The target is the UPF0738 protein GTNG_0708 from Geobacillus thermodenitrificans.

Target sequence: MSNKVTVERAERKDGRLWLYADNVPVPLVHVTPKRHMLVDSDALAFVYILETDDRFLYVIIPKQWWPELKAAFAEGEPIWLESEGMALELEQFGEELAYLLENIRDNANYGETFEQAVQEVFFAE

Starting nanobody binder, numbered sequentially along the chain: QLQLVESGGGLVQAGGSMRLSCAASRNSGIYSIGWHRQAPGKQRELVAKIDAGEPIYADSVKGRFTISRDNTKNTVYLQMNSLKVEDTAVYYCAAESFVTELTYWGQGTQVTVSS

A model of the two together, with the target as the first chain:
Amino acid sequence: MSNKVTVERAERKDGRLWLYADNVPVPLVHVTPKRHMLVDSDALAFVYILETDDRFLYVIIPKQWWPELKAAFAEGEPIWLESEGMALELEQFGEELAYLLENIRDNANYGETFEQAVQEVFFAE
Amino acid sequence: QLQLVESGGGLVQAGGSMRLSCAASRNSGIYSIGWHRQAPGKQRELVAKIDAGEPIYADSVKGRFTISRDNTKNTVYLQMNSLKVEDTAVYYCAAESFVTELTYWGQGTQVTVSS
Repeated sequence: MSNKVTVERAERKDGRLWLYADNVPVPLVHVTPKRHMLVDSDALAFVYILETDDRFLYVIIPKQWWPELKAAFAEGEPIWLESEGMALELEQFGEELAYLLENIRDNANYGETFEQAVQEVFFAE
Repeated sequence: QLQLVESGGGLVQAGGSMRLSCAASRNSGIYSIGWHRQAPGKQRELVAKIDAGEPIYADSVKGRFTISRDNTKNTVYLQMNSLKVEDTAVYYCAAESFVTELTYWGQGTQVTVSS
């Protein structure tokens, strides 16, 4: 059973950014947002952590959706995950993303390709 | 490849303190990082780790050891206070990757607590 949940579509609607995924292995009512984000530099993705009763799930947000993330971040919009007709707010998403963006700008440990991709989307004029 | 480099360790008197450091070469894909130890003739055991929740400690070190992370330097620290002779062991930094699903280990650093 996969512990990775890949976002297949994102859209800003009604003051929220909606992330859609079909492969969440449990109903979202049994999932707790962990208020923590990581990166996957090789996949050019941000990762939000969820917790189930017995393990973590990793919500993978690939670069193709970063323009939507940037727009929502700029407006302070909450981020919501939708799956199977259920919805879950990804709590503290904006705070975690802000922290990562600041860390990535001057940190070689994230890798040059990832740092450049972040610069192009989030810090371009 | 993810590499973990421990520093610190050495000889300390019982009741004393010591700080271990572990620098990770990458800050990608790691969901858990922490410390294990192995005393002579014993199995390797978890000492402390940080994942997406509160830090987790072995019962034998609670209240004496504190794990912390400096994300700007991609470094994890283990502050060890009120050291006891039974804390003598090789201490290993370990990190778990959700990308590779492997555990990565440092080379280990010796901590010796003398009475």

All structures and binding effects described here are model predictions, not experimental findings.

## Ala52 and Val99

What happens when the binder's alanine 52 changes to aspartate and valine 99 to glutamate? The predicted effect is negative, so the starting design remains the reference, the best design so far. Ala52 originally rests against the target's His36 and Phe56, while Val99 grazes its Lys4 and Asp40. The candidate cannot be placed reliably on the target, leaving each mutation's role unclear.

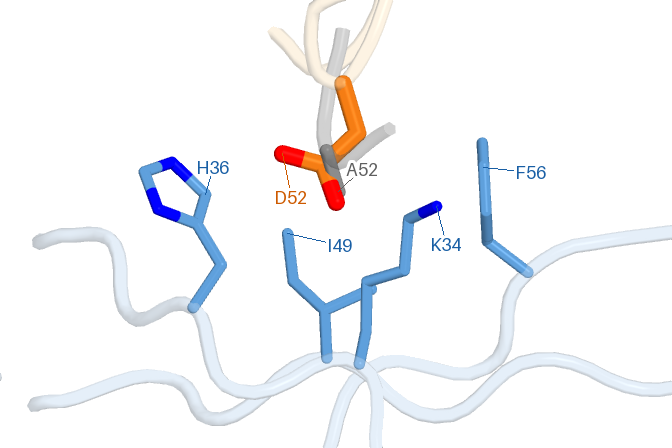
Alanine 52 to aspartate near target His36 and Phe56, with the old side chain gray, the new one orange and target residues blue. These views use one predicted model apiece and draw its polar contacts as dashes; the text goes by what most predictions agree on, which may be fewer bonds.

## Phe98

What about mutating phenylalanine 98 to isoleucine? This is predicted to impair binding, and the reference stays. In the binder's CDR3 loop, Phe98 lies against the target's Leu38, Val47 and Tyr58. No dependable pose emerges with isoleucine, which may be too small to cover this hydrophobic patch.

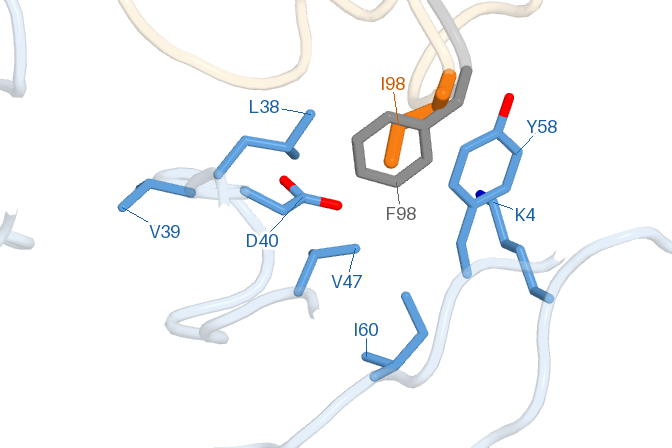
Phenylalanine 98 to isoleucine beside target Leu38, Val47 and Tyr58.

## Phe98 again

How does phenylalanine 98 to leucine compare? It also gives a poorer predicted binder with an uncertain pose, so Phe98 stays. Leucine and isoleucine are both hydrophobic, which suggests that the target's Leu38, Val47 and Tyr58 prefer the broad, flat face of an aromatic ring.

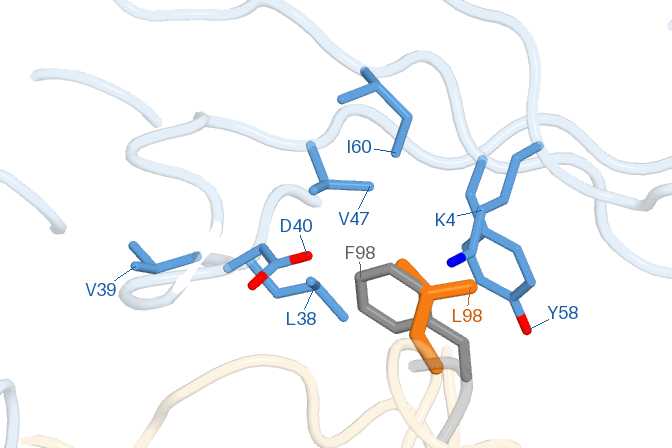
Phenylalanine 98 to leucine beside target Leu38, Val47 and Tyr58.

## Glu101

Does mutating glutamate 101 to tyrosine matter? Predicted binding is about the same, and the reference holds. This CDR3 position goes from having no stable contact to brushing the target's Asn3 and Lys4. New hydrogen bonds elsewhere, to target Asn109 and Ser41, bring no clear benefit.

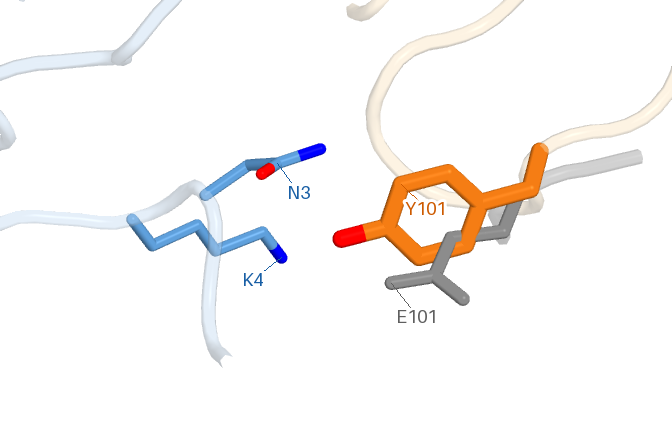
Glutamate 101 to tyrosine near target Asn3 and Lys4.

## Gly53 and Glu101

What comes of changing glycine 53 to lysine and glutamate 101 to glutamine? The predicted effect is neutral, so neither is kept. Unlike glycine, Lys53 reaches from CDR2 to the target, hydrogen bonding to its Arg35 backbone, leaning on His36 and forming a salt bridge with Glu96. Position 101 stays unengaged. Binder Asn27 loses its backbone hydrogen bond with target Asn109, possibly offsetting the gains.

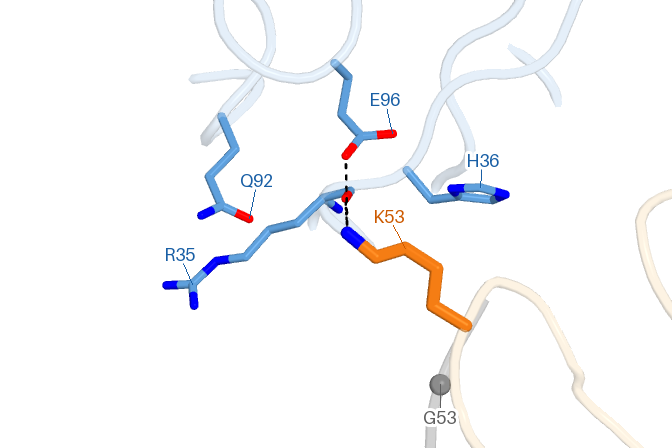
Glycine 53 to lysine near target Arg35, His36 and Glu96, with the old binder overlaid on the new pose.

## Asn27 and Gly53

And asparagine 27 to methionine with glycine 53 to glutamine? Predicted binding hardly moves, and the reference stands. Gln53 adds hydrogen bonds to the target's His36 and Glu96, but in CDR1, Met27 gives up those that asparagine makes to target Asn109 and Tyr110. The changes may cancel out.

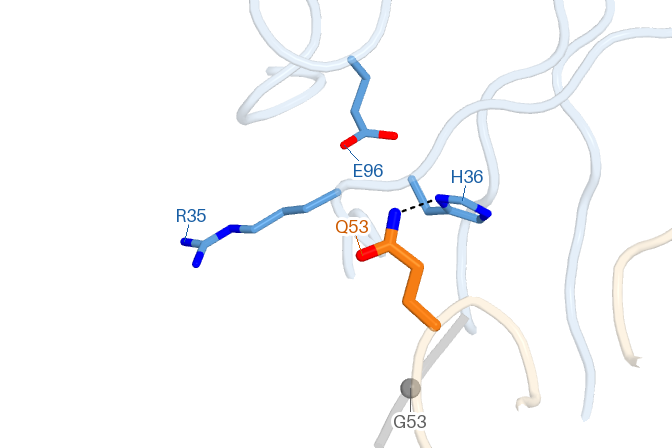
Glycine 53 to glutamine near target His36 and Glu96, with the old binder overlaid on the new pose.

## Asp51 and Ala52

What if aspartate 51 changes to leucine and alanine 52 to leucine? The pair is predicted to improve binding greatly, and this candidate becomes the reference.

Leu51 touches the target's Phe56 as aspartate does, but offers the ring a nonpolar neighbor in place of a charge. Leu52 keeps alanine's contacts with target His36 and Phe56, reaches Ile49 and hydrogen bonds through its backbone to His36. Elsewhere, binder Val99 engages target Lys4 and Asp40, while binder Tyr31 draws back from target Phe56 and Tyr58. A closer hydrophobic match in CDR2 is a plausible explanation, though neither mutation can be credited alone.

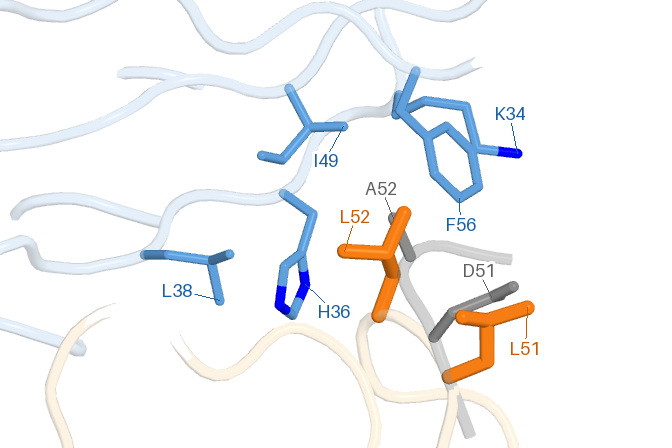
Aspartate 51 to leucine and alanine 52 to leucine beside target His36, Ile49 and Phe56.

## Ser28

How does the binder respond to mutating serine 28 to histidine? The predicted effect is negative, so serine stays. In CDR1, Ser28 hydrogen bonds to the backbone and side chain of the target's Ser41. Histidine instead sits against target Asp42, and binder Asn27 and Gly29 lose their backbone bonds with target Asn109 and Val39. The bulkier ring may be displacing the loop.

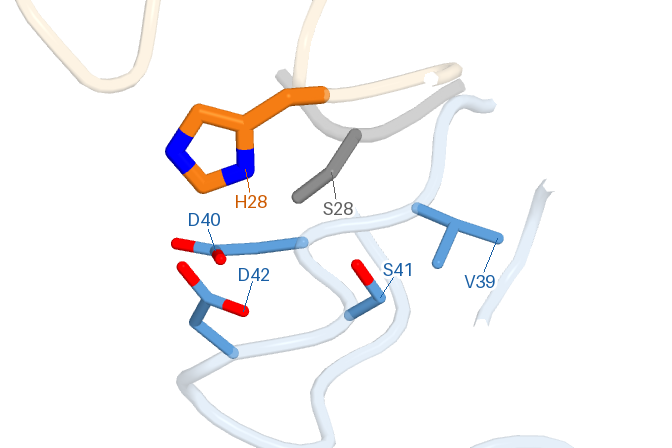
Serine 28 to histidine near target Val39, Ser41 and Asp42.

## Leu52

What does changing leucine 52 to asparagine do? It makes a poorer predicted binder and is dropped. Asn52 still touches the target's Ile49 and Phe56 and adds a hydrogen bond to Tyr58, but loses leucine's contacts with Lys34 and His36. The salt bridge from binder Arg26 to target Asp42 also goes. Burying a polar amide here may cost more than its hydrogen bond repays.

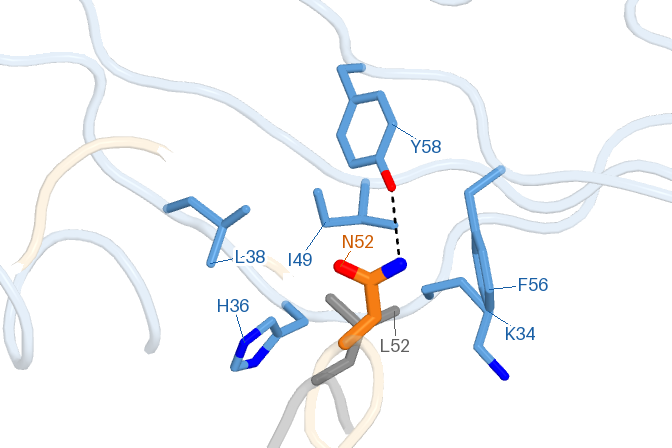
Leucine 52 to asparagine beside target His36, Ile49, Phe56 and Tyr58.

## Tyr31

What about tyrosine 31 to isoleucine? The predicted effect is positive, making this the new reference. Tyr31, in CDR1, only skims the target's Leu38 and Tyr58, whereas isoleucine settles against Tyr58. Binder Phe98 also gains contact with target Lys4. The compact, branched side chain may fit this surface more easily.

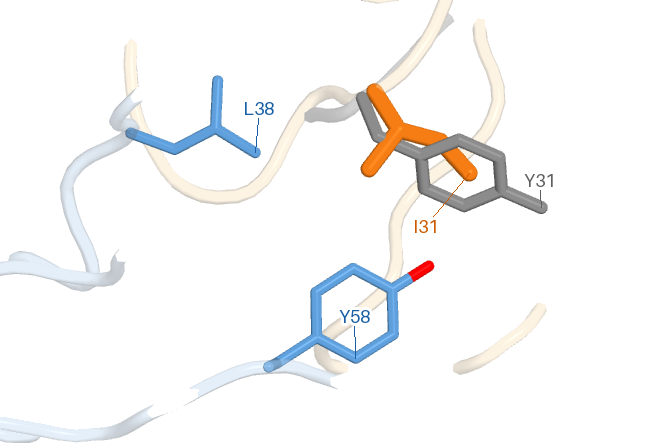
Tyrosine 31 to isoleucine beside target Leu38 and Tyr58.

## Ile31 and Leu52

What follows from returning isoleucine 31 to tyrosine while changing leucine 52 to valine? Predicted binding is essentially unchanged, so the reference stays. Val52 keeps leucine's packing partners but loses the backbone hydrogen bond to target His36. Tyr31 now lies against target Phe56 and Tyr58, suggesting that its fit depends on the residues around it.

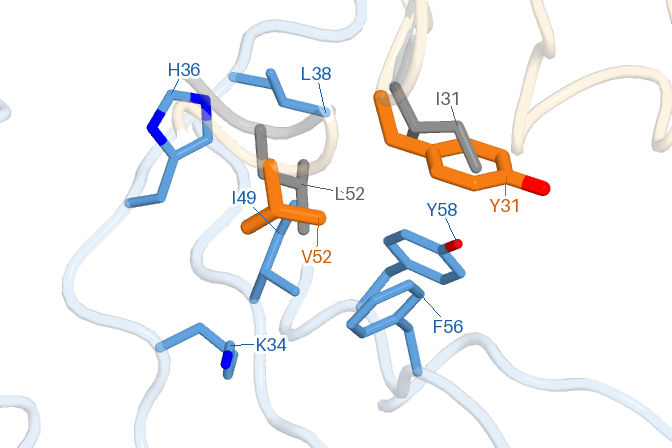
Isoleucine 31 to tyrosine and leucine 52 to valine near target His36, Phe56 and Tyr58.

## Leu52 and Ser97

How does leucine 52 to valine fare alongside serine 97 to aspartate? The predicted effect is neutral, and neither carries forward. Val52 lets go of the target's Lys34 but still covers its His36, Ile49 and Phe56. Position 97, in CDR3, makes no lasting contact either way. A smaller nonpolar residue seems acceptable at 52.

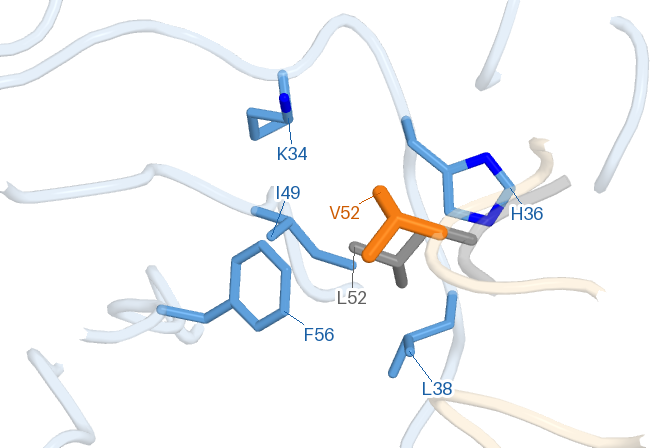
Leucine 52 to valine beside target His36, Ile49 and Phe56.

## Gly29 and Glu54

What happens with glycine 29 to asparagine and glutamate 54 to lysine? They are predicted to impair binding and are discarded. Asn29 preserves glycine's backbone bond with target Val39, and position 54 has no steady partner before or after. Binder Leu51 and Phe98 lose contact with target Phe56 and Lys4, respectively, but contacts at the mutated sites do not explain the result.

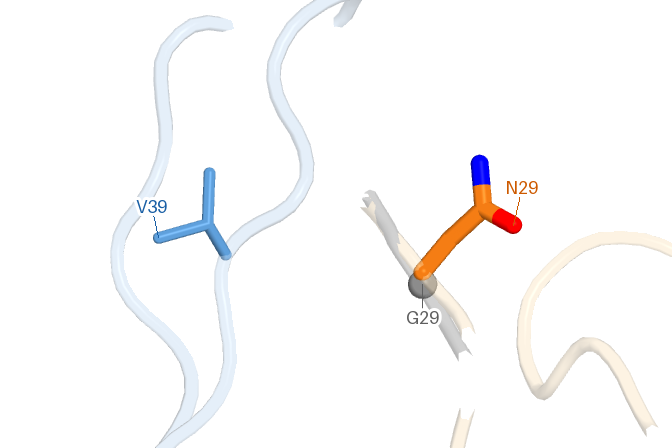
Glycine 29 to asparagine beside target Val39.

## Leu51 and Leu52

What if leucine 51 changes to valine and leucine 52 to alanine? This candidate is a better predicted binder and takes over as the reference. Val51 keeps contact with the target's Phe56, while Ala52 retains Lys34 and Phe56 but releases His36 and Ile49. Binder Ile31 now also reaches target Leu38 and Phe56, and binder Asn27 nestles against target Asn109. Together, the smaller CDR2 side chains may let CDR1 seat more closely.

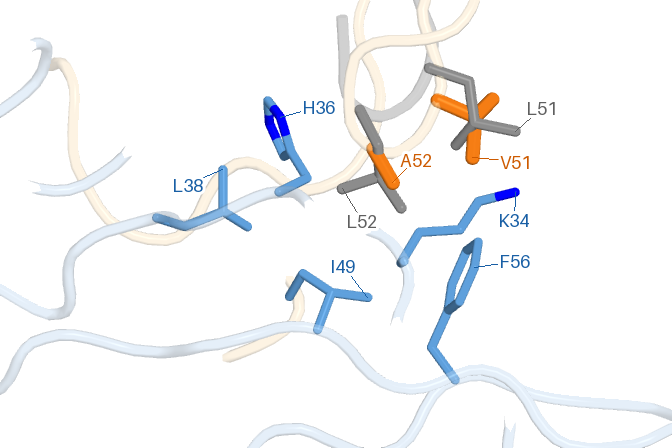
Leucine 51 to valine and leucine 52 to alanine near target Lys34 and Phe56.

## Asn27 and Ala52

How do asparagine 27 to isoleucine and alanine 52 to glutamate perform? The predicted effect is strongly negative, and the reference holds. There is no trustworthy pose to inspect. Isoleucine cannot reproduce Asn27's side-chain hydrogen bond to target Tyr110, and glutamate brings a charge to where alanine meets target Phe56. Either or both could be responsible.

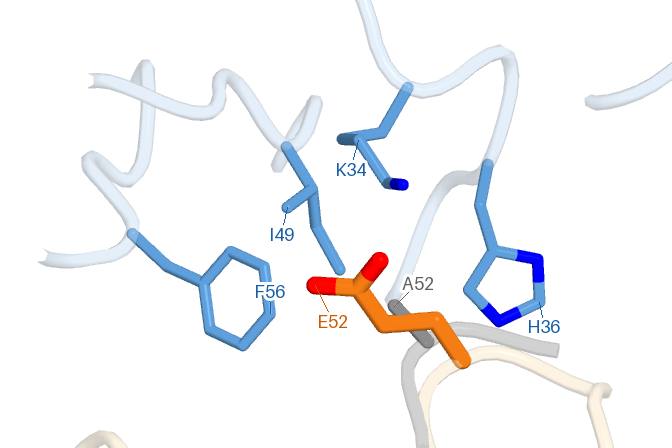
Alanine 52 to glutamate near target Lys34 and Phe56.

## Ala52

And alanine 52 to asparagine on its own? The result is a far poorer predicted binder, so alanine stays. Asn52 keeps contact with target Phe56, trades Lys34 for Ile49 and hydrogen bonds to Tyr58, while binder Ile31 loses target Leu38 and Phe56. Again, a polar group here appears to unsettle the surrounding packing.

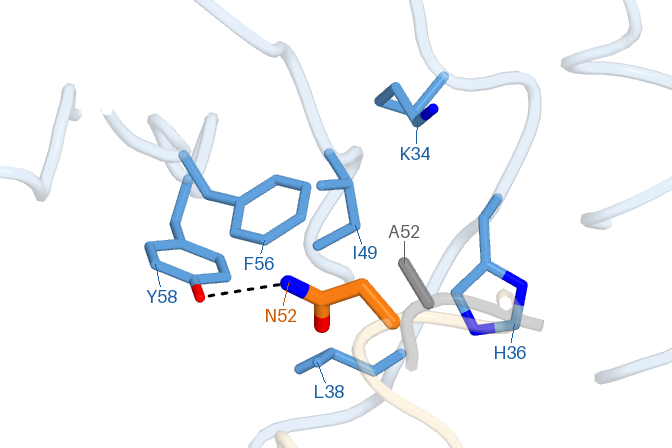
Alanine 52 to asparagine beside target Ile49, Phe56 and Tyr58.

## Arg26 and Ser28

What about arginine 26 to leucine with serine 28 to histidine? This combination is predicted to impair binding and is not kept. Leu26 forfeits the salt bridge to target Asp42 and merely grazes Asn109. His28 presses against target Val39, Ser41 and Tyr110 but lacks serine's hydrogen bonds. Extra packing seems a poor substitute for these polar links.

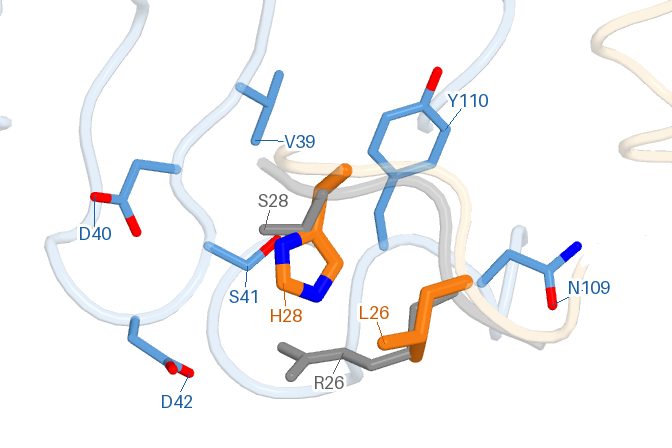
Arginine 26 to leucine and serine 28 to histidine near target Ser41, Asp42 and Tyr110.

## Val51 and Phe98

What do valine 51 to isoleucine and phenylalanine 98 to tyrosine change? Predicted binding stays level, so the reference remains. Ile51 meets target Phe56 as valine does. Tyr98 keeps the ring's contacts and extends to target Lys4, Asp40 and Ile60, with hydrogen bonds to Lys4 and Asp40. Binder Asn27, however, loses its hold on target Asn109. The result fits a preference for an aromatic residue at 98.

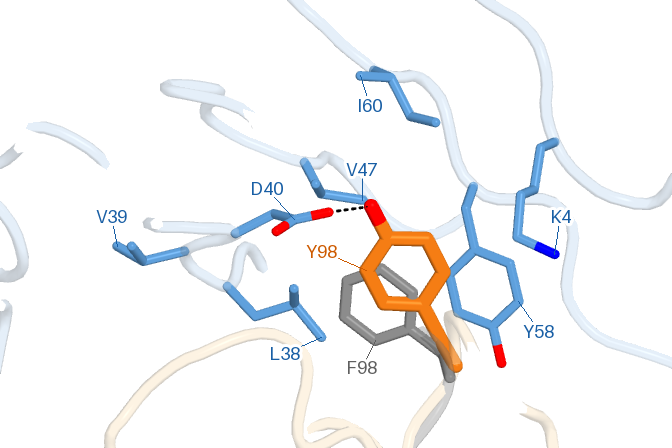
Phenylalanine 98 to tyrosine beside target Lys4, Leu38, Asp40, Val47 and Tyr58.

## Gly53

What does glycine 53 to lysine do by itself? The predicted effect is neutral, and glycine stays. Where glycine only brushes the target's His36, lysine lies against it, bonds to the Arg35 backbone and pairs with Glu96. Binder Ala52, though, shifts from target Lys34 and Phe56 to His36. That shift, or the cost of pulling charges away from water, may absorb any gain.

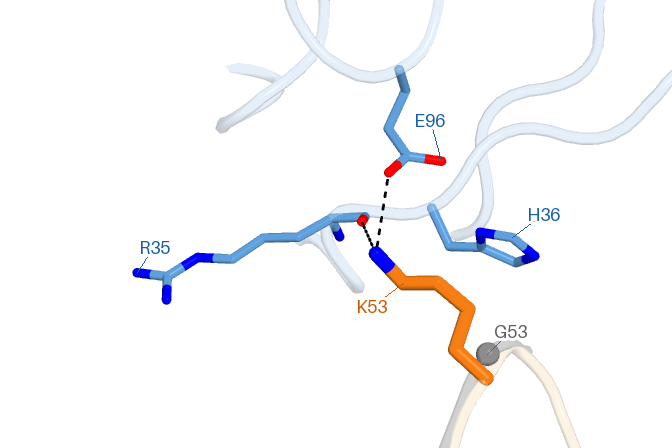
Glycine 53 to lysine near target Arg35, His36 and Glu96.

## What this target wants

The best design overall is a far better predicted binder than the start, with a confidently modelled interface. It carries tyrosine 31 to isoleucine and aspartate 51 to valine, with position 52 back at alanine.

Final sequence: QLQLVESGGGLVQAGGSMRLSCAASRNSGIISIGWHRQAPGKQRELVAKIVAGEPIYADSVKGRFTISRDNTKNTVYLQMNSLKVEDTAVYYCAAESFVTELTYWGQGTQVTVSS

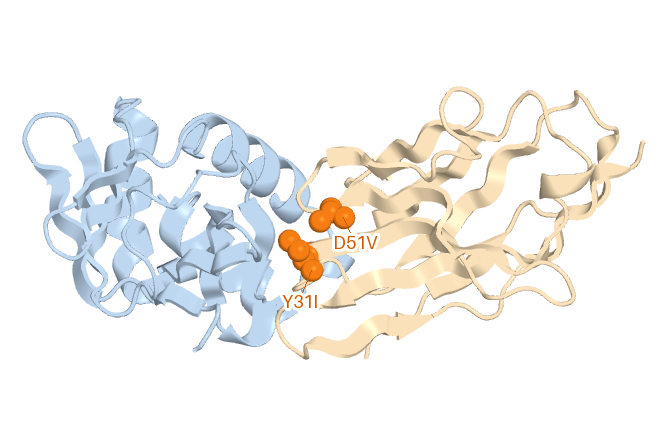
The final complex, with the target pale blue, the binder pale orange and the side chains that differ from the start as orange spheres.

The predictions favor nonpolar cover for the target's strand residues Leu38, Val47, Phe56 and Tyr58. On the binder, that means compact hydrophobic side chains at 31 and 51, alanine or another nonpolar residue at 52, and an aromatic ring at 98.

Beside this patch, they favor keeping CDR1's polar links: Arg26 to target Asp42, Asn27 to target Asn109 and Tyr110, Ser28 to target Ser41, and the Gly29 backbone to target Val39. In the final model, binder Glu54 also pairs with target Lys34, and framework residues Asn71, Thr72 and Asn74 meet target Tyr99, Asn107 and Asn109.

The predictions argue against histidine at 28, leucine or isoleucine at 98, and asparagine at 52. Acidic residues at 52 also look unfavorable, though they appear only alongside other mutations. Added contacts from 53 or 101 bring no clear predicted gain, so a new contact is best judged together with what happens across the rest of the interface.